# Antibody Fv design against an Asgard PRC-barrel domain protein

The site on this Asgard group PRC-barrel domain-containing protein poses a mixed chemical problem. A loop sets basic side chains beside hydrophobic ones, and a neighbouring helical stretch carries lysines, leucines and glutamate. A binder has to cover the nonpolar patches without burying a charge unpaired.

Target sequence: MSKVTPDMLKNKEVFDSTGVKVGKIHDVVREQYKRISADFLEVQLIKRVNLGPKIIVKVRTRDAELMEDGSVKVKFTKDELKTMLKEQELQKHPPTI

Starting Fv: VH: EVKLLESGPGLVQPSQTLSLTCTVSGFSLTSYVVSWVRQPPGKGLEWIAAISGGGSTEYNSALKSRLSINRDTSKSQVFLKMNSLQTEDTAIYFCTRLSDSNSLDYWGPGTMVTVSS VL: DIQMTQSPPSLSASLGDKVTITCQASQDSLDLAAWYQQKPGKAPRQLIRYGEILELGTPSRFSGSGSGRDFSFSISNVASEDIASYYCLQVYDPFTFGAGTKLEIK

The two are predicted to dock like this:
């Protein structure tokens, strides 16, 4: 992922670790945690109709590879991405207040 | 405070066109999906149509040929038309909003539509 | 449109029972399933999103699970206030409700 800007990645197709197309890059974001920061790809998962909020799962840039054809491959399967999505959704809207 | 309120004709005859209005407050129609859902008496929920914040429309495929959804964002109103009414179209018609978390989080109280000769 | 096959159409339970309702989607839907409660004369209320995440204010005795095409919804320790009809919904393409399950307390 060296020498790649966020603008170069936006709208690039994303494939899972088995080669299944799962979506596209929505954005690249940096998040700050206590003593470290990390860069994430916002992967917009395929939804058959584009109605309502985009389905975004964050994947660390270190867990992705830019392919020679310009697509992005992540090191997770589609099922693992669905699990990550649910985990990240819980962090946004925790079950307790 | 988010609110949705349906209004409609109550009683209509077969073959006529149904026109329903959903008036919303507390949010902008340009930011949220508004959807129509109906429920025949004693029966289950059936999604009918939706319009997105960007103005894109979607319809239940079984009903699509008879449906039109439109809006007037300046009046905070969403409109549903259904042509060629039959008695099977008798139902309570709800409008509802899709949240940022893909949840139908606010519903109107519904309006009863009876299709009868 | 994705079909949602919900069963059973009705349940009769005693207070304190655990009940389970199932929905099967006609195709994989990214687990974008929701569960709704509807009490008589009221609009539905969403309890669960993404198949398993409780909405704010949903009691913890409600739960959802499932992946791919098969989803389930359970109420543990059934209480009298749980008398309602319950519906699954897929929100992937674009929306389809299950036929519903009426819960009665005997």

All structures and outcomes here come from computer prediction, not from measurement. Numbering is sequential along each chain, without an antibody numbering scheme. Each variant is built from the best design so far, called the reference, and compared with it.

## 1. Heavy-chain Ser101Tyr / light-chain Asp31Tyr

Heavy-chain Ser101 (CDR-H3) hydrogen-bonds to target His93, and light-chain Asp31 (CDR-L1) forms salt bridges with target Lys82 and Lys86. In a couple of words, the prediction is much worse. The model cannot place this variant reliably, so its contacts are unknown. Lost charge pairing and added bulk are both plausible causes. The starting design remains the reference.

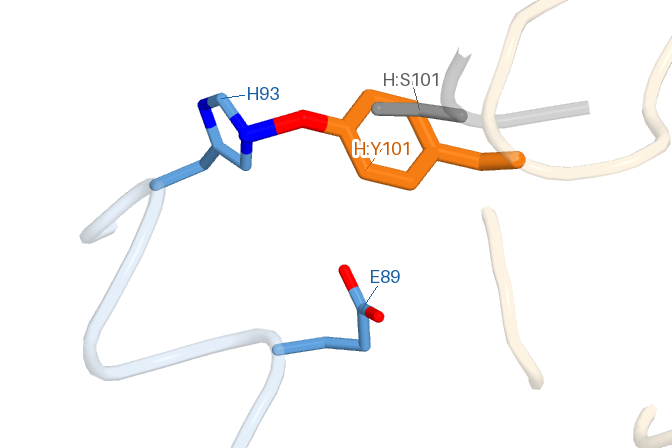
Heavy-chain Ser101Tyr near target Glu89 and His93, with the old side chain gray, the new one orange and target residues blue. Throughout, dashed lines are the polar contacts of just the one model drawn; a bond that most other predictions lack is treated as absent in the text.

## 2. Heavy-chain Asn102Trp / light-chain Asp93Gly

Heavy-chain Asn102 (CDR-H3) hydrogen-bonds to target Lys47 and touches Pro53, while light-chain Asp93 (CDR-L3) pairs with target Arg48. Predicted affinity goes up. The tryptophan lies across target Lys47, Leu51, Gly52, Pro53 and Ile55 and hydrogen-bonds to the Pro53 backbone. The glycine gives up the salt bridge. Broader cover of the loop may outweigh that loss, though neither substitution is tested alone. Both enter the reference.

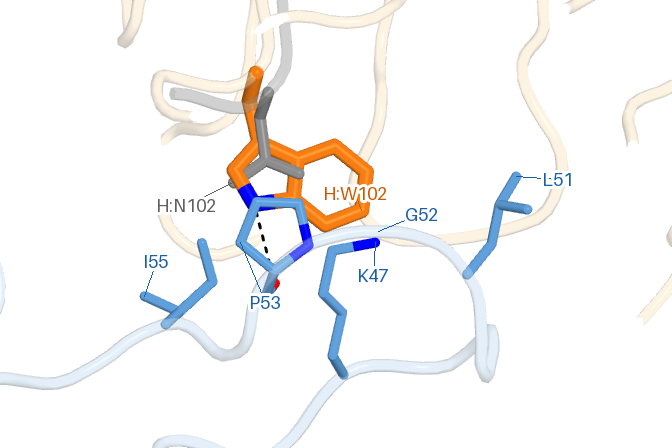
Heavy-chain Asn102Trp with target Lys47, Leu51, Gly52, Pro53 and Ile55.

## 3. Heavy-chain Ser101His / light-chain Leu32Ala

Heavy-chain Ser101 now hydrogen-bonds to target Glu89 and His93, and light-chain Leu32 (CDR-L1) rests against target Lys47 and Ile55. The computed result is a setback. The histidine touches target His93 without either hydrogen bond, the alanine makes no lasting contact, and light-chain Asp31 loses both salt bridges. Alanine is probably too short to fill the leucine's place. The reference stands.

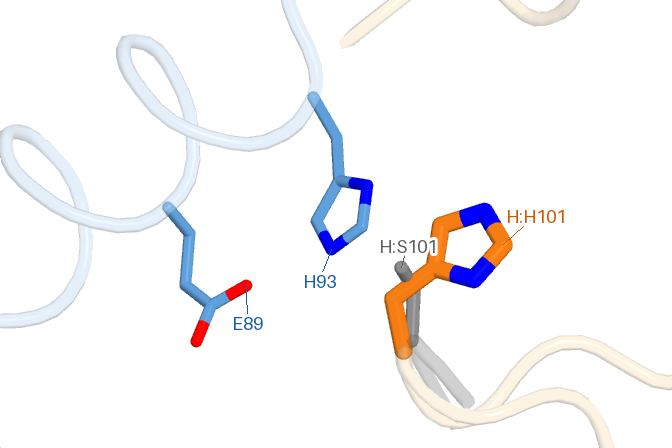
Heavy-chain Ser101His with target Glu89 and His93.

## 4. Heavy-chain Ser52Ala / light-chain Asp31Pro

Heavy-chain Ser52 (CDR-H2) only grazes target Leu51, whereas light-chain Asp31 bridges target Lys82 and Lys86. The variant is expected to bind far less strongly and is dropped. The alanine stays marginal. Proline still touches both lysines but cannot pair with them, and light-chain Asp28 loses its salt bridge to target Lys78. Missing charge pairs, perhaps with a distorted CDR-L1, are the likelier cause.

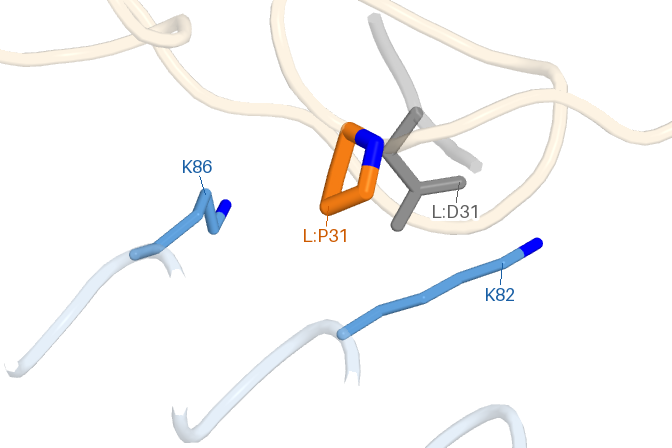
Light-chain Asp31Pro with target Lys82 and Lys86.

## 5. Heavy-chain Val33Gln / light-chain Tyr50Arg

Heavy-chain Val33 (CDR-H1) contacts target Leu51, and light-chain Tyr50 (CDR-L2) lies on target Leu85 and Glu89. Judged against the reference, predicted binding is greatly diminished, and the pair is discarded. No trustworthy complex emerges. Possible reasons are a polar amide beside a leucine and a positive charge beside the lysine-rich helix.

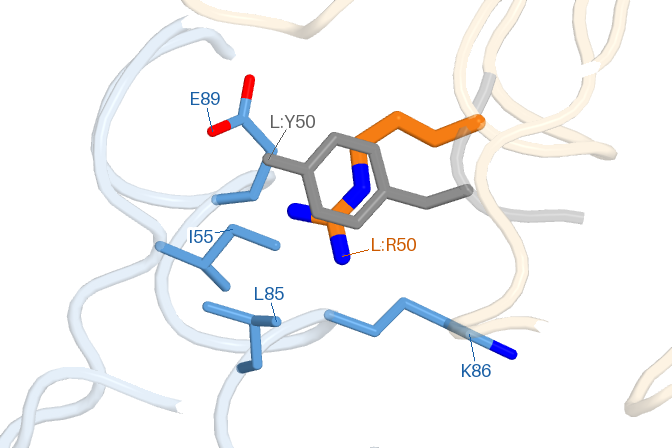
Light-chain Tyr50Arg with target Ile55, Leu85, Lys86 and Glu89.

## 6. Light-chain Val91Thr/Tyr92Asp

In CDR-L3, the Val91 backbone hydrogen-bonds to target Lys47. Tyr92 covers target Ile46, Lys47 and Arg48 and shares a backbone hydrogen bond with Arg48. What follows for modelled binding is enhancement. The threonine keeps the valine's bond. The aspartate forms a salt bridge with target Arg48, and position 92 now hydrogen-bonds to target Lys47, Arg48 and Val49, largely through backbone atoms. A small acid seems to suit this basic loop better than a ring, although threonine may contribute. Both are carried forward.

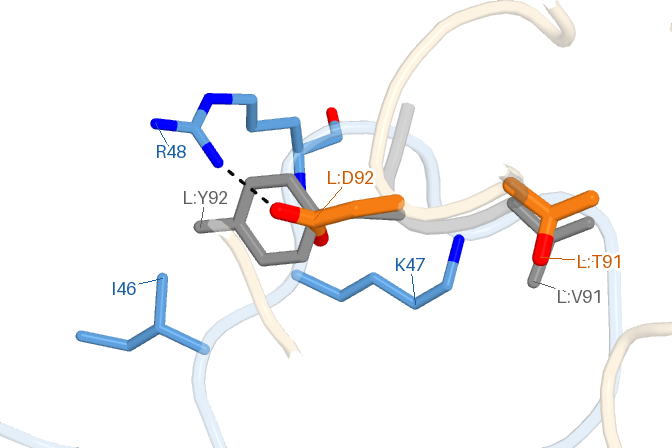
Light-chain Tyr92Asp/Val91Thr with target Ile46, Lys47 and Arg48.

## 7. Heavy-chain Glu58Asp / light-chain Asp28Tyr

Heavy-chain Glu58 (CDR-H2) touches target Val49 and Leu51. Light-chain Asp28 (CDR-L1) pairs with target Lys82, and its backbone bonds to target Arg48. In a word, the prediction is worse. The shorter heavy-chain acid no longer reaches target Val49, and the tyrosine keeps the backbone bond but loses the salt bridge. Either loss could matter, and neither substitution is kept.

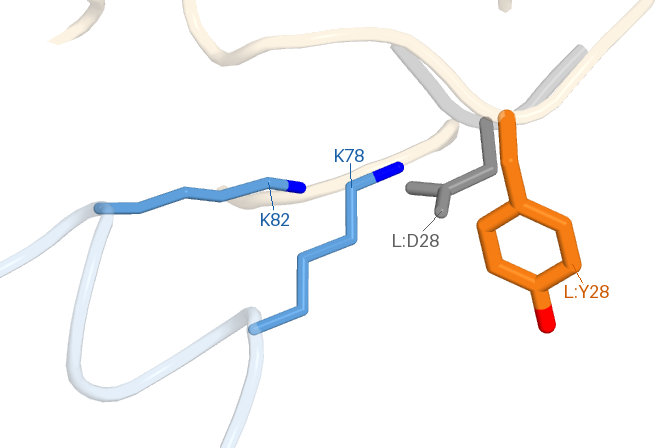
Light-chain Asp28Tyr with target Lys78 and Lys82.

## 8. Heavy-chain Gly54Asp/Asp100Glu

Gly54 (CDR-H2) has no consistent contact with the target, and Asp100 (CDR-H3) just brushes target Pro53. Predicted affinity stays about the same. Neither new side chain engages further, which suggests that these acids sit too far from a basic partner to help. The reference is unchanged.

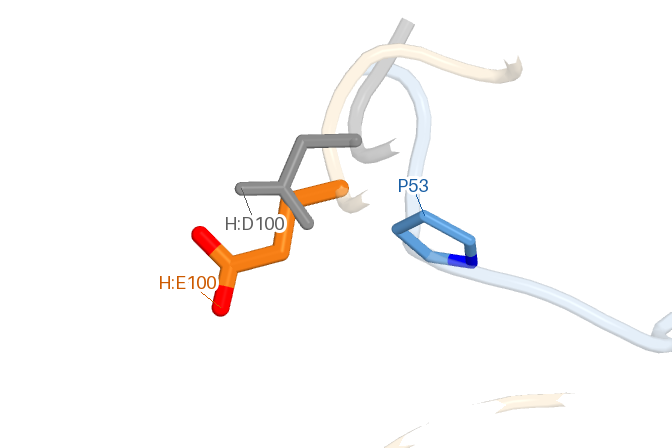
Heavy-chain Asp100Glu with target Pro53.

## 9. Light-chain Ser29Thr/Pro94Leu

The backbone of Ser29 (CDR-L1) hydrogen-bonds to target Lys82, and Pro94 (CDR-L3) touches target Val49. The computed result is an improvement. The threonine loses that bond and only skims target Arg48, the leucine keeps the Val49 contact, and light-chain Glu52 regains a salt bridge to target Lys86. Leucine may fit the valine better, but the contacts do not clearly explain the gain. This variant becomes the reference.

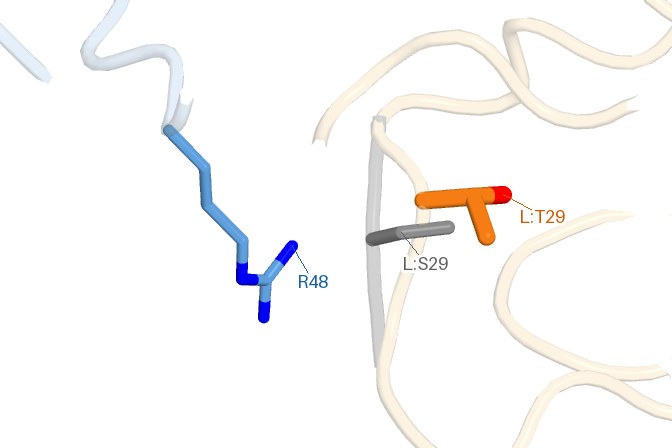
Light-chain Ser29Thr with target Arg48.

## 10. Heavy-chain Ser101Leu / light-chain Asp31Trp

Heavy-chain Ser101 hydrogen-bonds to target Glu89, and light-chain Asp31 pairs with target Lys82 and Lys86. The variant is expected to bind much more weakly and is set aside. The leucine touches target Glu89 and His93, while the tryptophan turns to target Ile55 and Leu85. The new hydrophobic contacts apparently cannot make up for the lost hydrogen bond and salt bridges.

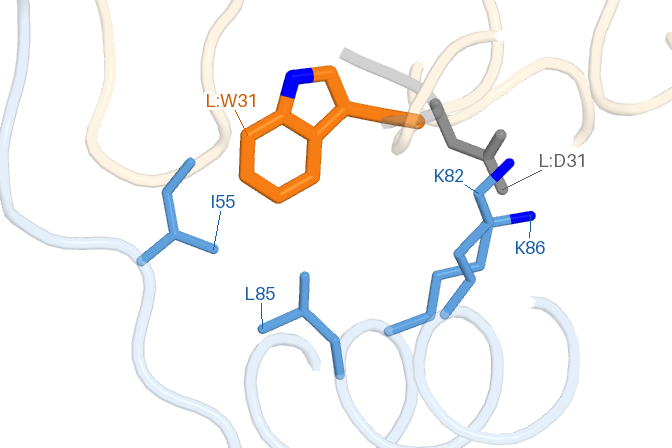
Light-chain Asp31Trp with target Ile55, Lys82, Leu85 and Lys86.

## 11. Heavy-chain Asp100Glu/Trp102Asn

Asp100 is at the fringe of target Pro53, while Trp102 covers target Lys47, Asn50 through Pro53, and Ile55. Judged against the reference, predicted binding is essentially unchanged. The glutamate stays peripheral. The asparagine hydrogen-bonds to target Lys47 and the Pro53 backbone, which may offset the lost packing. The large ring thus looks dispensable in this background, a caution against crediting it alone for variant 2. The reference keeps Asp100 and Trp102.

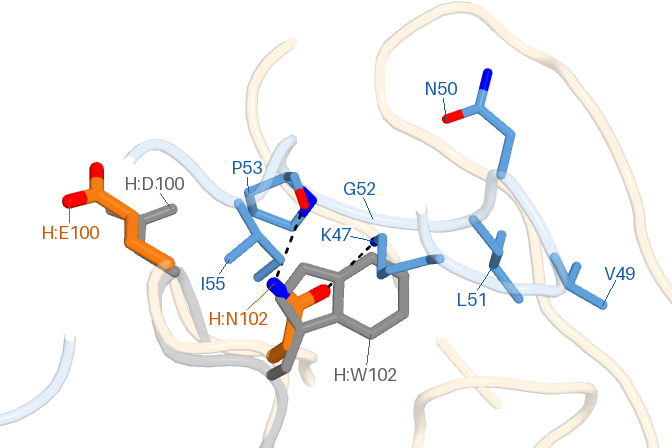
Heavy-chain Trp102Asn/Asp100Glu with target Lys47, Val49 through Pro53, and Ile55.

## 12. Heavy-chain Ser56Leu / light-chain Asp92Ser

Heavy-chain Ser56 (CDR-H2) hardly reaches target Leu51. Light-chain Asp92 holds target Lys47, Arg48 and Val49 with hydrogen bonds and a salt bridge to the arginine. What follows for modelled binding is severe impairment. The leucine remains marginal, and the serine retains only a backbone bond to target Arg48. Losing the carboxylate and the bonds around it is the likely cause. Neither substitution is kept.

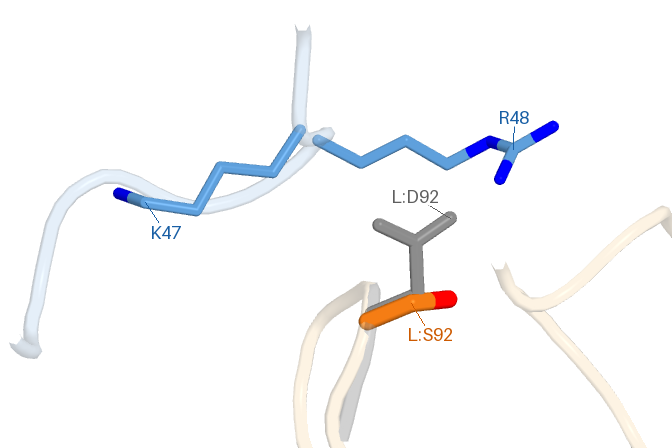
Light-chain Asp92Ser with target Lys47 and Arg48.

## 13. Heavy-chain Trp102Asp / light-chain Asp92Ser

Heavy-chain Trp102 spans the target loop and bonds to its Pro53 backbone, while light-chain Asp92 grips the segment around target Arg48. The prediction, briefly put, is far worse. The new aspartate touches only target Pro53, and the serine again keeps a single backbone bond. Unlike asparagine, aspartate cannot donate a side-chain hydrogen bond to a backbone carbonyl, though the serine could account for the drop by itself. The reference stands.

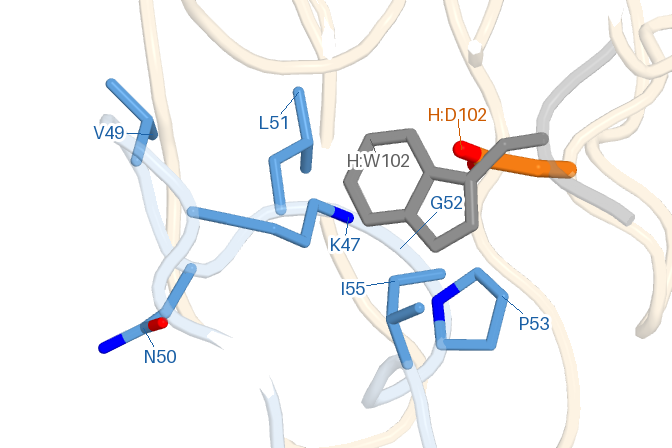
Heavy-chain Trp102Asp with target Lys47, Val49 through Pro53, and Ile55.

## 14. Light-chain Asp28Thr/Arg49Lys

Asp28 pairs with target Lys78 and Lys82. Framework residue Arg49 pairs with target Glu89 and bonds to the target His93 backbone. Predicted affinity goes down. The threonine keeps only a backbone bond to target Arg48, and the lysine makes just a glancing contact with His93. Lysine preserves the charge but seemingly lacks arginine's reach and hydrogen-bonding geometry. Both positions lose salt bridges, and the variant is dropped.

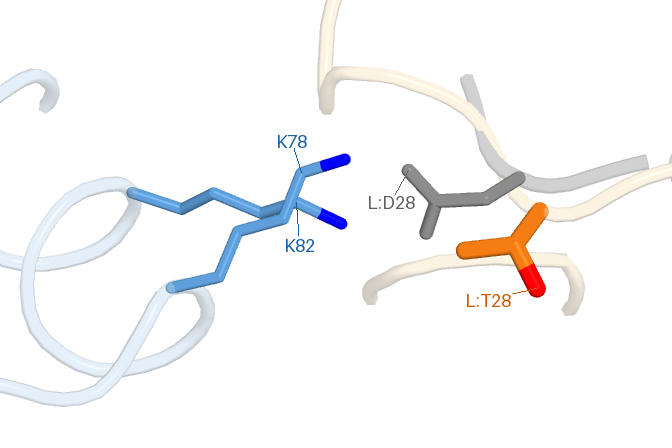
Light-chain Asp28Thr with target Lys78 and Lys82.

## 15. Light-chain Leu32Tyr/Gly93Gln

Leu32 sits against target Lys47 and Ile55, and Gly93 lightly touches target Arg48 and Val49. The computed result is a major setback. The tyrosine keeps target Ile55 but leaves Lys47 for Leu85 and Glu89, hydrogen-bonding to the latter. The glutamine meets target Arg48, and heavy-chain Trp102 loses target Asn50 and Leu51. Extra bulk may push the target loop out of position. Neither substitution is carried forward.

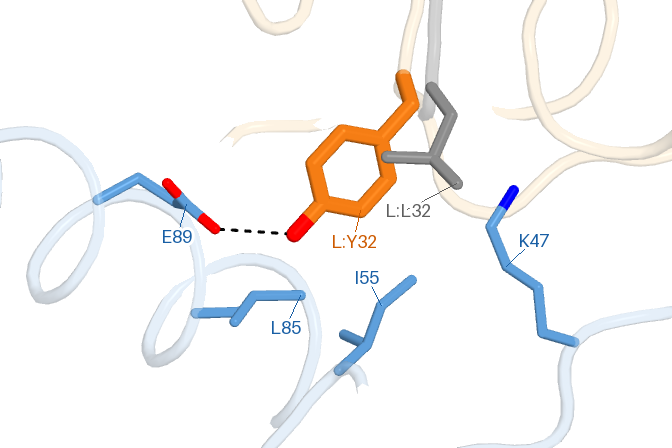
Light-chain Leu32Tyr with target Lys47, Ile55, Leu85 and Glu89.

## 16. Heavy-chain Ser56Leu/Thr57Val

Both CDR-H2 residues are only in fleeting contact with target Leu51. The variant is expected to bind about as strongly as the reference, which is retained. Both replacements stay at the rim, probably too far out to bury much surface. The tolerance of Ser56Leu here further implicates light-chain Asp92Ser in variant 12.

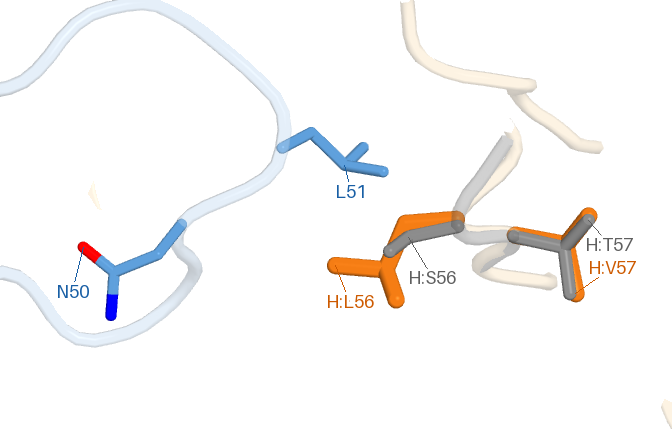
Heavy-chain Ser56Leu/Thr57Val with target Asn50 and Leu51.

## 17. Heavy-chain Trp102Gly / light-chain Asp92Trp

Heavy-chain Trp102 covers the target loop around Pro53, and light-chain Asp92 bonds to target Lys47, Arg48 and Val49. Judged against the reference, predicted binding is sharply diminished. The glycine scarcely meets target Pro53, and the new tryptophan lies on target Ile46, Lys47 and Arg48 without hydrogen bonds or a salt bridge. Weakening two holds on the same loop probably explains the fall. The pair is discarded.

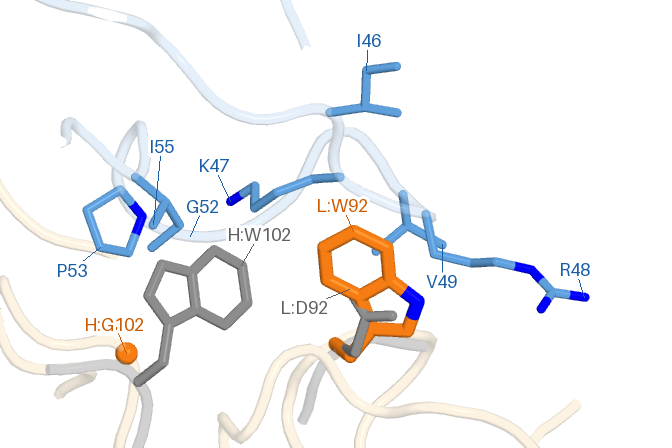
Light-chain Asp92Trp / heavy-chain Trp102Gly with target Ile46 through Val49, Gly52, Pro53 and Ile55.

## 18. Light-chain Thr29Ile/Leu32Glu

Thr29 skims target Arg48, and Leu32 contacts target Lys47 and Ile55. What follows for modelled binding is impairment. The isoleucine's backbone bonds to target Lys82, but the glutamate finds no stable partner, and light-chain Tyr50 loses target Leu85 and Lys86. Despite the nearby lysine, position 32 seems to need nonpolar packing more than charge. The reference stands.

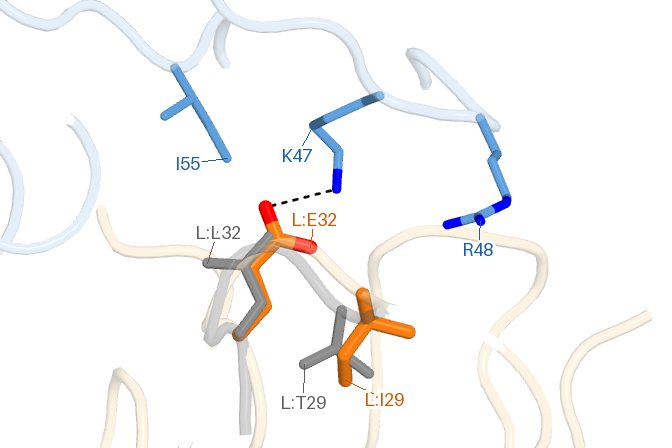
Light-chain Leu32Glu/Thr29Ile with target Lys47, Arg48 and Ile55.

## The overall best design

Variant 9 is the best design, carrying heavy-chain Asn102Trp and light-chain Ser29Thr/Val91Thr/Tyr92Asp/Asp93Gly/Pro94Leu. It is predicted to bind far better than the starting Fv, and its interface is modelled with confidence.

Final Fv: VH: EVKLLESGPGLVQPSQTLSLTCTVSGFSLTSYVVSWVRQPPGKGLEWIAAISGGGSTEYNSALKSRLSINRDTSKSQVFLKMNSLQTEDTAIYFCTRLSDSWSLDYWGPGTMVTVSS VL: DIQMTQSPPSLSASLGDKVTITCQASQDTLDLAAWYQQKPGKAPRQLIRYGEILELGTPSRFSGSGSGRDFSFSISNVASEDIASYYCLQTDGLFTFGAGTKLEIK

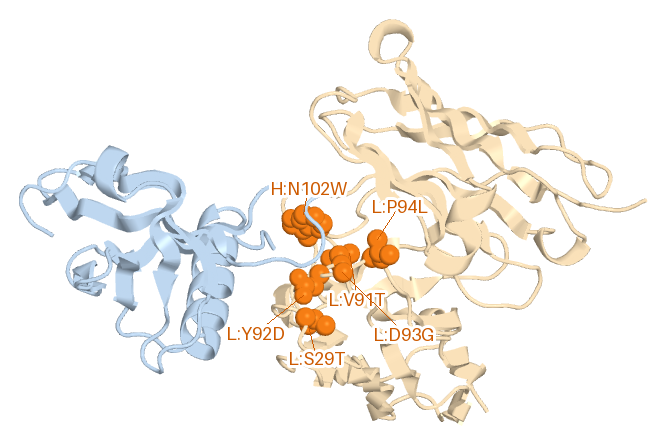
The whole final complex, with the target pale blue, the binder pale orange and side chains that differ from the start as orange spheres.

## What this target wants from a binder

The predictions favor acids placed directly against the target's basic residues: light-chain Asp92 at target Arg48, light-chain Asp31 at target Lys82 and Lys86, and light-chain Asp28 at target Lys78 and Lys82. Target Glu89 is best served by light-chain Arg49 and a small hydrogen-bonding residue, serine, at heavy-chain 101.

On the nonpolar surface, they favor a medium aliphatic side chain at light-chain 32 against target Ile55, light-chain Tyr50 on target Leu85, heavy-chain Val33 on target Leu51 and light-chain Leu94 on target Val49. At heavy-chain 102, tryptophan and asparagine both serve, and both hydrogen-bond to the target Pro53 backbone.

The predictions disfavor trading salt bridges for hydrophobic bulk, and shrinking, enlarging or charging light-chain Leu32. The substitutions tried at heavy-chain 54, 56, 57 and 100 offer little. Because substitutions come in pairs, each single-position preference is an inference, with the strongest support for light-chain Asp92 and Asp31.